Q: A tryptophan juts from one of this target's helices, among arginines and glutamates. What is the protein, and what binder do we start with?

A: The target is an antitoxin from Chloroflexota: MPKTIEIKEAKARYALPLDEAQLAEEPLIVEREGKPIAAIIPYREYQKFIEWQRRERATTWQEEQERLLHKEIAAFERMKPDLLNTHKGKQVAILNGQVVDSDEDKRALAKRVYAKYGYRTILMTEVRESPRVYRIDSPEVKR

The starting design is a 77-residue minibinder: MSNYEKLLQVIAENLGLTEEQYEILIEKLGDEIKEFLKEFAKEFGIDPEDLSDFAIGLMADRIIVELDDEFEKILKQ

The predicted pose of the binder on its target:
């Protein structure tokens, strides 16, 4: 059971008797009229909680971006037979299940598409029967 | 593989860099790309190594646009 203190008196100054060893074992629960209103924890544990909270937000955002990109990939695969007839060898940009632009040059495509639509989840991929396989061996990768 | 290394590889793949151009990428832009990675991860308050592969892909696209003039120089090598 965590330790509790009850706030019963209004004073100009209140000194809490904090024992770091006891606080490390269990949080100190601050109560008002018998109801918990706050907890006192070691600052290091607060830092871990804040870091965990930020990681959860980042994880949620990343999972949503992955989900969005997977939808565009699925749309690309459905359109691919037709795109092989009309855009073979070109780069296509796919947004909301539609080809919104294309170009032979991926840099030119990315510049136009992001200028027009902003930085959002857009699939930009080459139209080919099989994905390219890249192999890059470089000692500089260890930097 | 670090996320920095993954980011470099994704950029190289997207641009179709040769091995020689990849070495130039690292030499000329490596520190700037690493700083980009750190700044992006900072927006979420996490370590750069905690970014997902999908986030790295999105960041590569942004870097290609933001550093277009520098990539044009590399591609002419």
């Amino acid at each position: 059971m965590p330790k509790t203190i009850e706030i019963k008196e209004a004073k100009a100054r209140y000194a809490l008797p904090l024992d770091e060893a006891q606080l490390a074992e269990e949080p100190l629960i601050v109560e008002r009229e018998g109801k918990p209103i706050a907890a006192i924890i070691p600052y290091r544990e607060y830092q871990k909680f804040i870091e965990w909270q930020r990681r959860e937000r980042a994880t949620t955002w990343q999972e949503e971006q992955e989900r969005l990109l997977h939808k565009e990939i699925a749309a690309f695969e459905r359109m691919k037979p037709d795109l092989l007839n009309t855009h073979k060898g070109k780069q296509v940009a796919i947004l909301n299940g539609q080809v919104v632009d294309s170009d032979e040059d991926k840099r030119a495509l990315a510049k136009r598409v992001y200028a027009k639509y902003g930085y959002r989840t857009i699939l930009m991929t080459e139209v080919r029967e099989s994905p390219r396989v890249y192999r890059i061996d470089s000692p500089e990768v260890k930097r | 593989m670090s996320n920095y290394e993954k980011l470099l590889q994704v950029i190289a793949e997207n641009l179709g860099l040769t091995e020689e151009q990849y070495e130039i990428l690292i030499e000329k832009l490596g520190d700037e790309i690493k700083e980009f990675l750190k700044e992006f991860a900072k927006e979420f308050g996490i370590d750069p190594e905690d970014l997902s592969d999908f986030a790295i892909g999105l960041m590569a696209d942004r870097i290609i646009v933001e550093l277009d003039d520098e990539f044009e120089k590399i591609l002419k090598q």

Every structure and binding effect here is computed, and none is measured.

Q: How do the two fit together?

A: The loop after the binder's second helix lies against the target helix bearing that tryptophan, W61, along with R55, A58 and Q62. The binder's third helix reaches across to target R107, K111, Y114 and Y119, while its first two helices meet target Y134 and I136. All swaps are in the binder, and each variant is made from, and compared with, the best design so far.

Q: What does R62L do, in the third helix?

A: It is predicted to diminish binding. Binder R62 rests against target Y119, and with leucine the complex cannot be modelled reliably. Arginine's long, positively charged side chain may suit the aromatic ring in a way leucine cannot. The starting design stays.

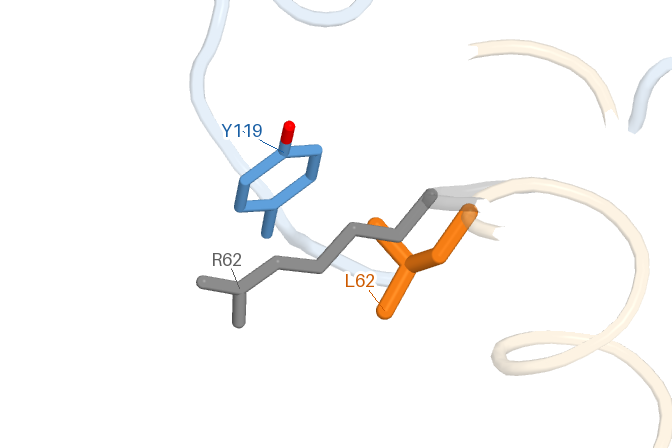
Binder swap R62L near target Y119, with the old side chain gray, the new one orange and target residues blue. Here and below, any dashes link polar atoms that lie close in one sampled model; the text follows the consensus of the predictions, so the two can differ.

Q: What about Q9I/F44P/D50E?

A: This variant comes out ahead in the prediction and becomes the best design so far. In the loop, D50 forms a salt bridge with target R55; the longer E50 also reaches R54, and its backbone hydrogen-bonds to Q62. P44 keeps the phenylalanine's contact with target W61 but loses A58. In the first helix, I9 meets target V141, where glutamine only grazes I136. The binder also shifts, bringing its I46 against target W61 and Q62, so no single swap can take the credit.

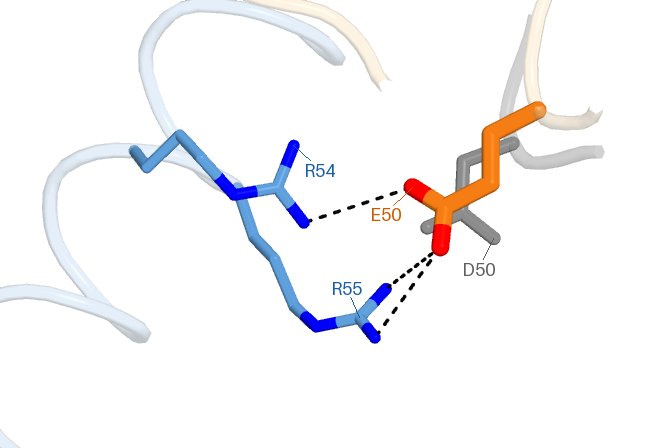
Binder swap D50E with target R54 and R55.

Q: And I46E/D61Q/R62N?

A: The prediction puts it far behind, and it is dropped. Beforehand, binder I46 nestles among target A58, W61 and Q62, binder D61 pairs with target K106 and touches Y114 and M124, and binder R62 leans on target Y119. The variant has no trustworthy placement. Putting a charge into a largely nonpolar niche could be costly, as could losing the arginine, but the effects cannot be separated.

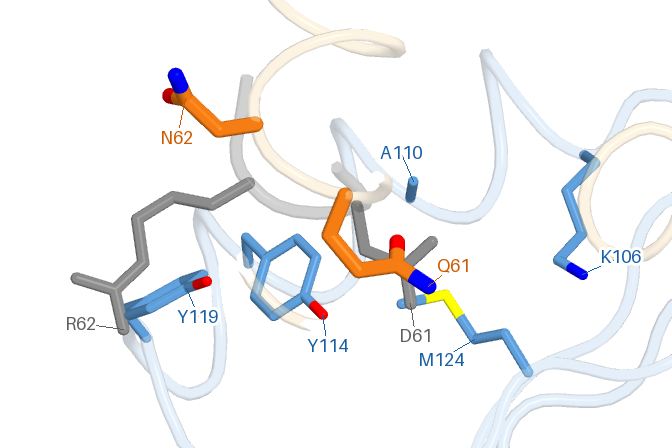
Binder swaps D61Q and R62N with target K106, A110, Y114, Y119 and M124.

Q: How does D47K/G57E/L58Q fare?

A: It is predicted to boost binding, and all three swaps carry forward. Loop residue D47 only brushes target R54, whereas K47 lies along it, despite their like charges, and forms a salt bridge with target E51. In the third helix, L58's contact with target Q65 gives way to a hydrogen bond from Q58 to the backbone of target I122. Position 57 has no lasting contact either way. The new polar pairings plausibly help.

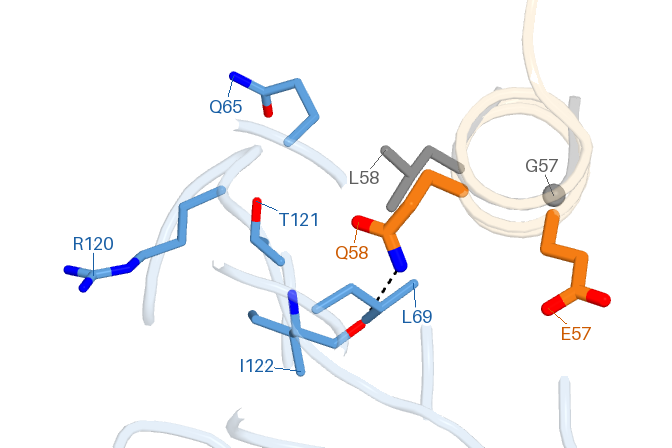
Binder swaps L58Q and G57E with target Q65, L69, R120, T121 and I122.

Q: What happens with K47F/E57A/R62Q?

A: It is predicted to diminish binding sharply and is set aside. No dependable arrangement emerges. Phenylalanine cannot reproduce K47's salt bridge to target E51, and glutamine lacks the reach and charge that R62 offers target Y119, while E57 has no regular partner to lose. Every replacement of binder R62 fares badly, though only the leucine isolates that position.

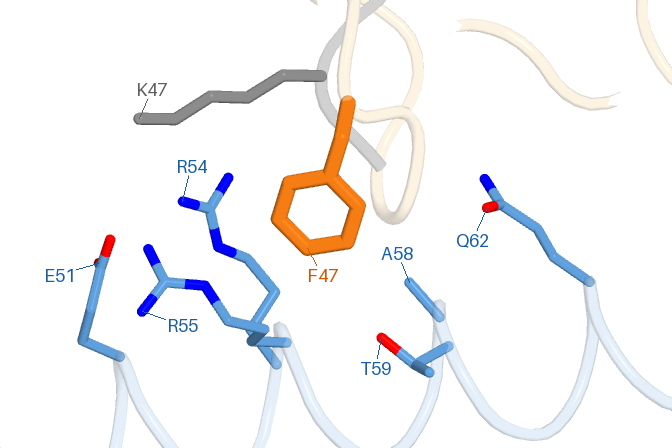
Binder swap K47F with target E51, R54, R55, A58, T59 and Q62.

Q: What about N14S, in the first helix?

A: It comes out ahead in the prediction and is kept. Asparagine and serine both just skim target K106. Elsewhere, binder E19 gains a hydrogen bond to the backbone of target D137, so the benefit may be indirect; the local contacts do not explain it.

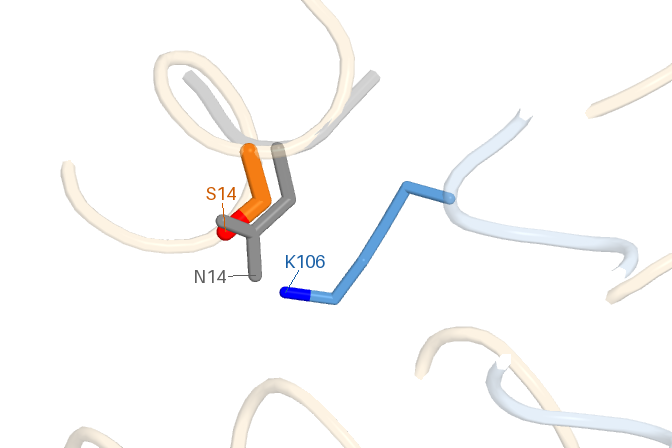
Binder swap N14S beside target K106.

Q: And S52T/M59Y/D61N?

A: Together they are predicted to boost binding, giving a new best design so far. In the loop, T52 retains serine's hydrogen bonds to target Q62 and fits more snugly against it, presumably through its extra methyl group. In the third helix, N61 trades aspartate's salt bridge to target K106 for a hydrogen bond and stays against Y114. Y59 lightly touches target W61, where methionine has no stable contact. Binder F40 also gains target Y119, while A12 and L17 let go of target Y134. Which swap matters most is unresolved.

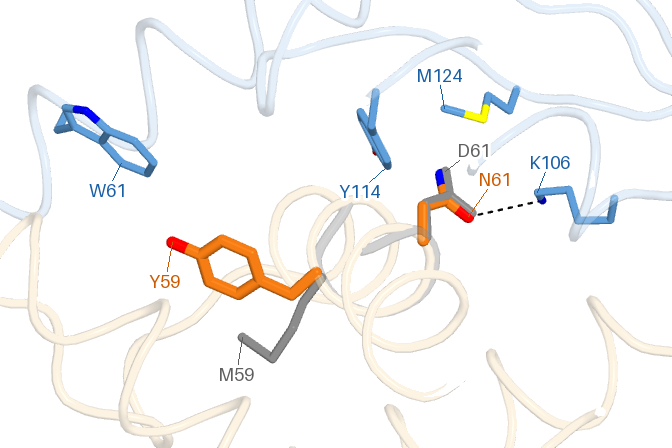
Binder swaps D61N and M59Y with target W61, K106, Y114 and M124.

Q: What does I46K do in the loop?

A: It comes out behind in the prediction, so isoleucine stays. Of I46's target partners A58, W61 and Q62, lysine retains only Q62. The binder shifts, and its K47 loses the salt bridge to target E51. A branched hydrocarbon probably fills this niche better than a flexible, charged side chain.

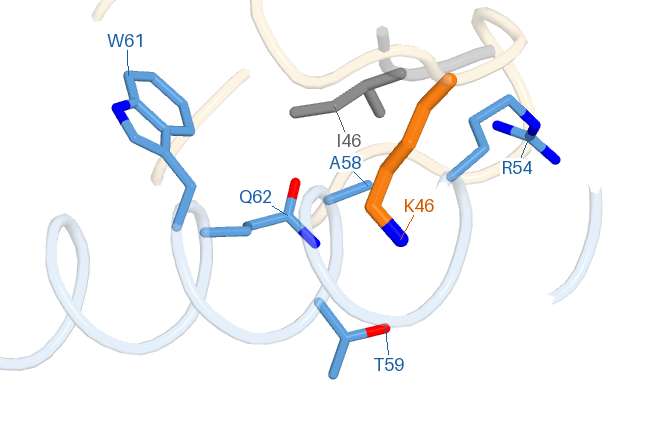
Binder swap I46K with target R54, A58, T59, W61 and Q62.

Q: How about Y22T/E66R/E72N?

A: A large drop in binding is predicted, and the variant is discarded. Y22, in the second helix, covers target I136, which the smaller threonine does not. In the third helix, binder E66 hydrogen-bonds to target Y119, while arginine finds no consistent partner. E72's salt bridge with target R107 becomes a hydrogen bond from N72. With the binder shifting too, the blame cannot be assigned to one swap.

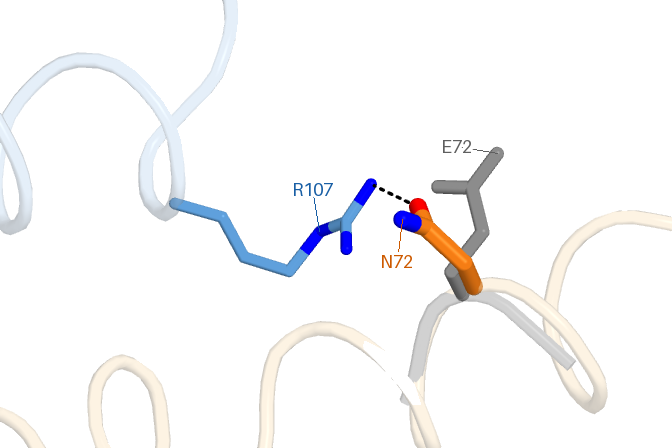
Binder swap E72N beside target R107.

Q: And L17M, in the loop after the first helix?

A: Predicted binding is essentially unchanged, so L17 stays. Leucine has no persistent target contact, and methionine merely grazes target R135. Binder L15 gains target K106 while binder L75 loses target R107. The position seems peripheral.

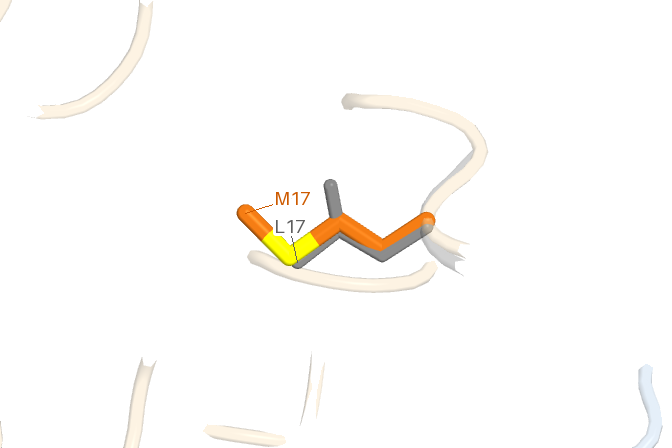
Binder swap L17M, with no target residue near enough to be drawn.

Q: What does E72R do?

A: It comes out about level in the prediction and is not adopted. The salt bridge to target R107 disappears, and arginine sits near the like charges of target R107 and K111. The contacts would suggest a penalty; perhaps this pairing near the helix end is exposed to water and contributes little.

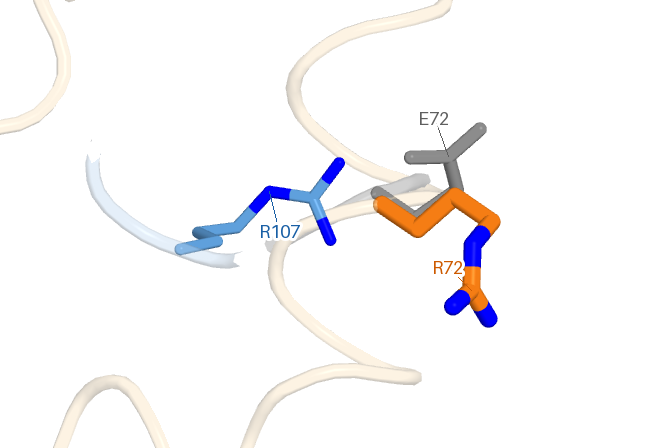
Binder swap E72R beside target R107.

Q: What about I46V/A55Q/F71L?

A: This one comes out far behind in the prediction and is not kept. The shorter V46 holds target Q62 but loses A58 and W61. In the third helix, Q55 brushes target E66 and L69 instead of alanine's Q62, and L71 gives up phenylalanine's faint contact with target R107. The binder moves, and its P44 leaves target W61 as well. A loosened loop is a plausible cause.

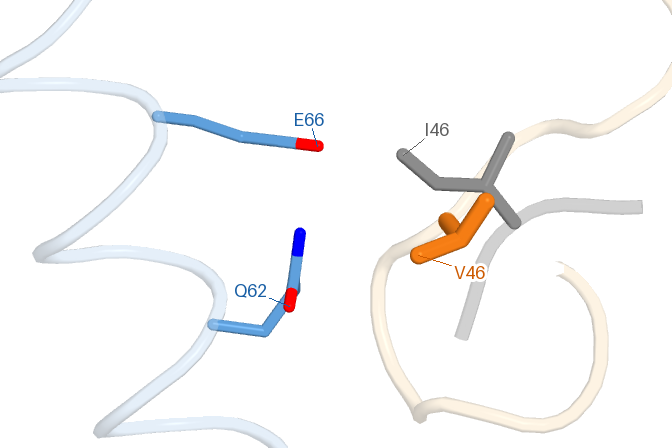
Binder swap I46V with target Q62 and E66, the old binder overlaid on the new pose.

Q: And L17M/F54G/A55Q?

A: The prediction shows no real change, and the best design so far stands. F54, in the third helix, lies across target E66, L69 and H70, whereas glycine hardly reaches L69. Q55 hydrogen-bonds to target Q62, which alanine only skims, but binder T52 loses its own bonds there. Position 17 stays clear of the target. Either the phenylalanine matters less than its contacts suggest, or the other swaps compensate.

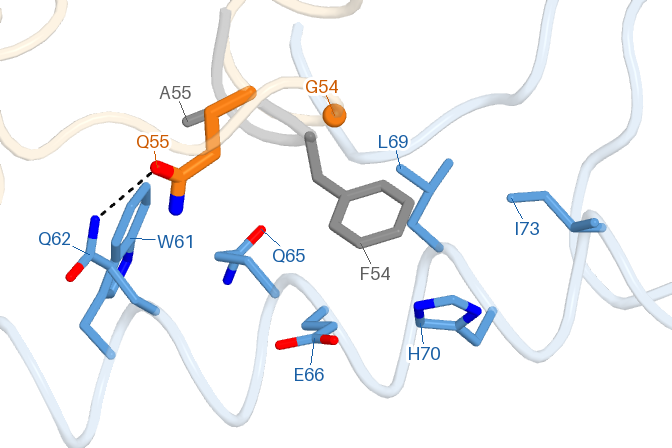
Binder swaps F54G and A55Q with target W61, Q62, Q65, E66, L69, H70 and I73.

Q: How does E13D fare, in the first helix?

A: It is predicted to leave binding about where it is, and E13 is retained. Both acids rest against target Y134, so shortening the side chain by one carbon apparently matters little.

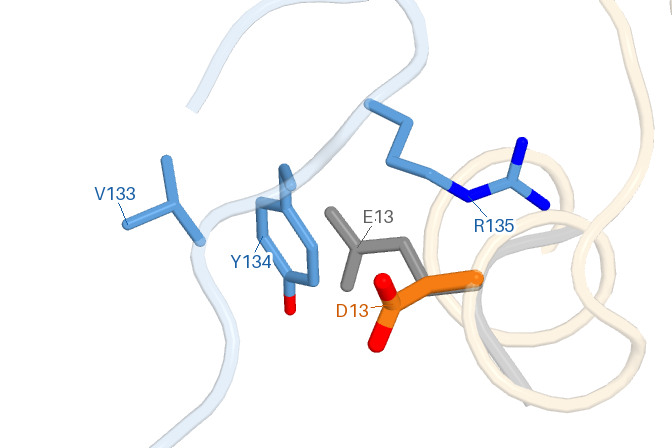
Binder swap E13D with target V133, Y134 and R135.

Q: What about E32K/I46V/L51V?

A: These swaps are predicted to diminish binding and are left out. Position 32, in the second helix, is away from the target with either charge. In the loop, V51 loses leucine's light touch on target Q62, and V46 abandons target A58 and W61, only grazing Q62 and E66. The binder again slides, pulling its P44 off the tryptophan, which suggests valine is too small at 46.

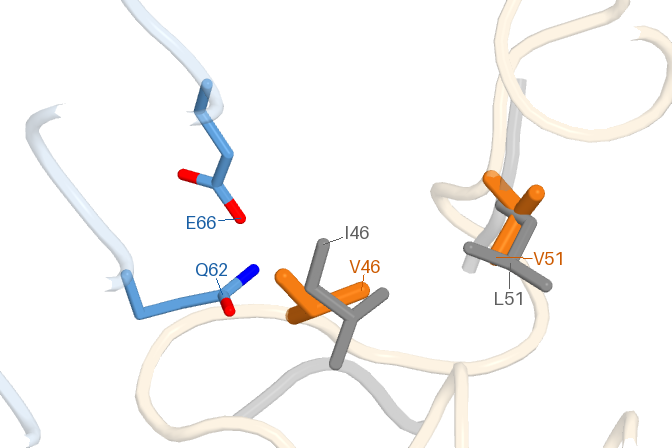
Binder swaps I46V and L51V with target Q62 and E66, the old binder superposed on the new pose.

Q: And Q58R, in the third helix?

A: The prediction places it behind, so glutamine stays. Q58 touches target T121 and hydrogen-bonds to the backbone of I122. Arginine instead bonds to target Q65 and T121 and lies against R120, while binder N61 loses its bond to target K106 and binder R62 loses target Y114. The longer side chain may disturb its neighbors, and its new bonds do not seem to repay the losses.

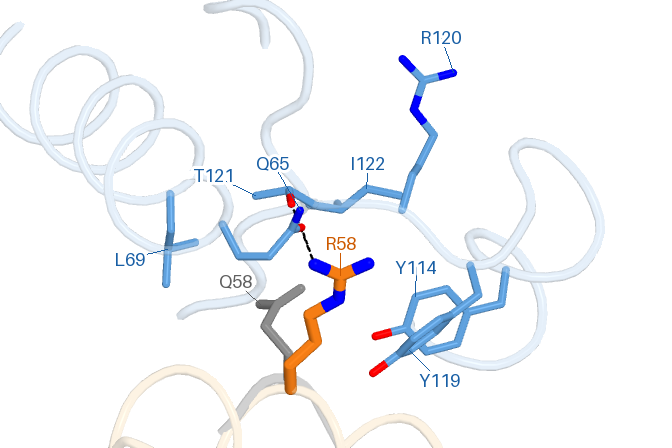
Binder swap Q58R with target Q65, L69, Y114, Y119, R120, T121 and I122.

Q: What does E50S do?

A: It is predicted to diminish binding greatly, and E50 remains. Glutamate forms a salt bridge with target R54 and a backbone hydrogen bond to Q62; serine is left with only a faint touch on Q62. Binder G45 also loses its backbone bond to target R54, and binder P44 leaves target W61. The acid appears to anchor the whole loop, despite lying near target E51.

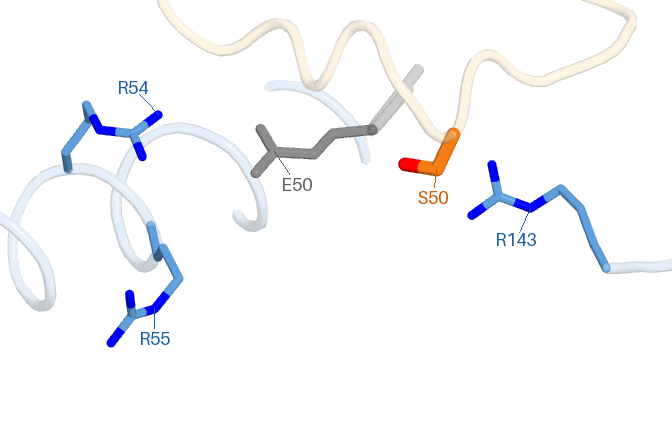
Binder swap E50S with target R54, R55 and R143.

Q: How about E20K/I46V/A55Q?

A: It comes out behind in the prediction and is not taken forward. The binder adopts a different placement, with V46 keeping target Q62 but neither A58 nor W61. Q55 hydrogen-bonds to target E66, replacing alanine's slight contact with Q62, and position 20 in the second helix has no steady partner before or after. Every variant containing I46V loses ground, although none tests it alone.

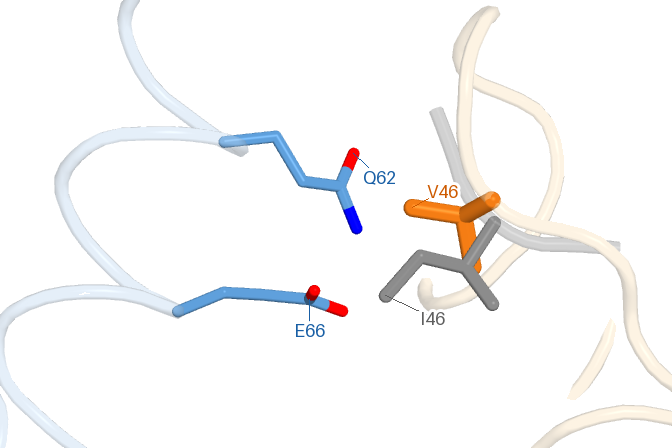
Binder swap I46V with target Q62 and E66, the old binder laid over the new pose.

Q: And Y22Q/T52S/E72Q?

A: Predicted binding falls steeply, so these swaps are dropped. Q22 loses tyrosine's contact with target I136. S52 keeps the hydrogen bonds to target Q62 and adds target E66, but lacks threonine's close fit. Q72 touches target R107 without the salt bridge. Since E72R alone is tolerated and both variants lacking Y22 do very poorly, the tyrosine is a reasonable suspect, though an unproven one.

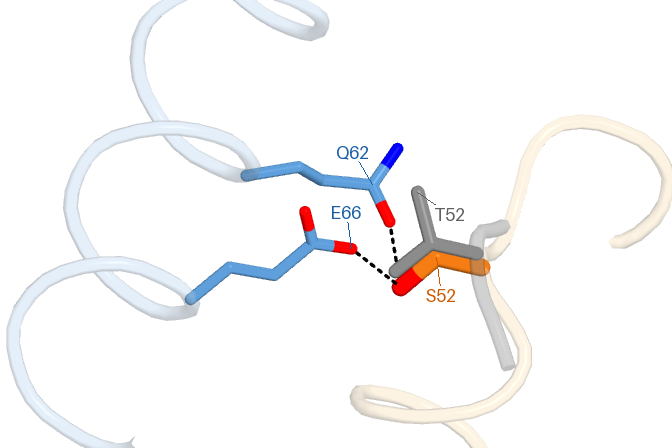
Binder swap T52S with target Q62 and E66.

Q: Which design is best overall?

A: The one combining Q9I/F44P/D50E, D47K/G57E/L58Q, N14S and S52T/M59Y/D61N. It comes out far ahead of the start in the prediction, with a confidently modelled interface.

Its sequence is: MSNYEKLLIVIAESLGLTEEQYEILIEKLGDEIKEFLKEFAKEPGIKPEELTDFAIEQYANRIIVELDDEFEKILKQ

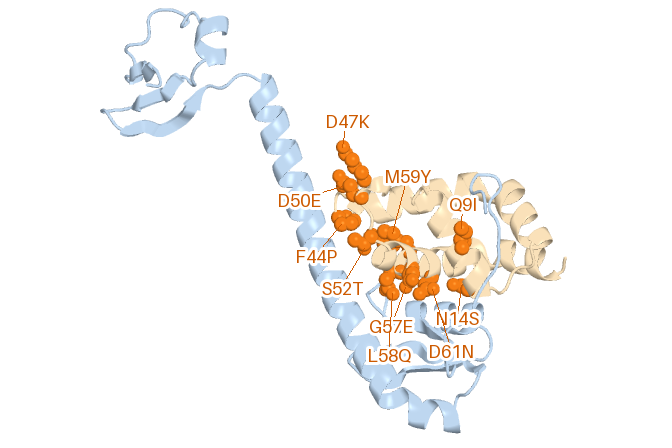
The final complex, with the target pale blue, the binder pale orange and side chains that differ from the start as orange spheres.

Q: What does this target want from a binder?

A: In the binder's loop, the predictions favor isoleucine at 46 against target A58, W61 and Q62, and glutamate at 50 to pair with target R54. In the third helix, they favor arginine at 62 against target Y114 and Y119, and glutamine at 58 to bond with the backbone of target I122. Single swaps support each of these, as they do serine at 14.

Evidence from combined swaps more tentatively favors binder K47 near target E51, T52 on target Q62, N61 by target K106, E66 on target Y119 and Y22 over target I136. Binder V65 and D68 also meet the target helix bearing R107 and K111, but are untested. Positions 13, 17 and 72 look tolerant.

The predictions argue against a charged or smaller side chain at binder position 46, removing the acid at 50, placing arginine at 58, or giving up the arginine at 62.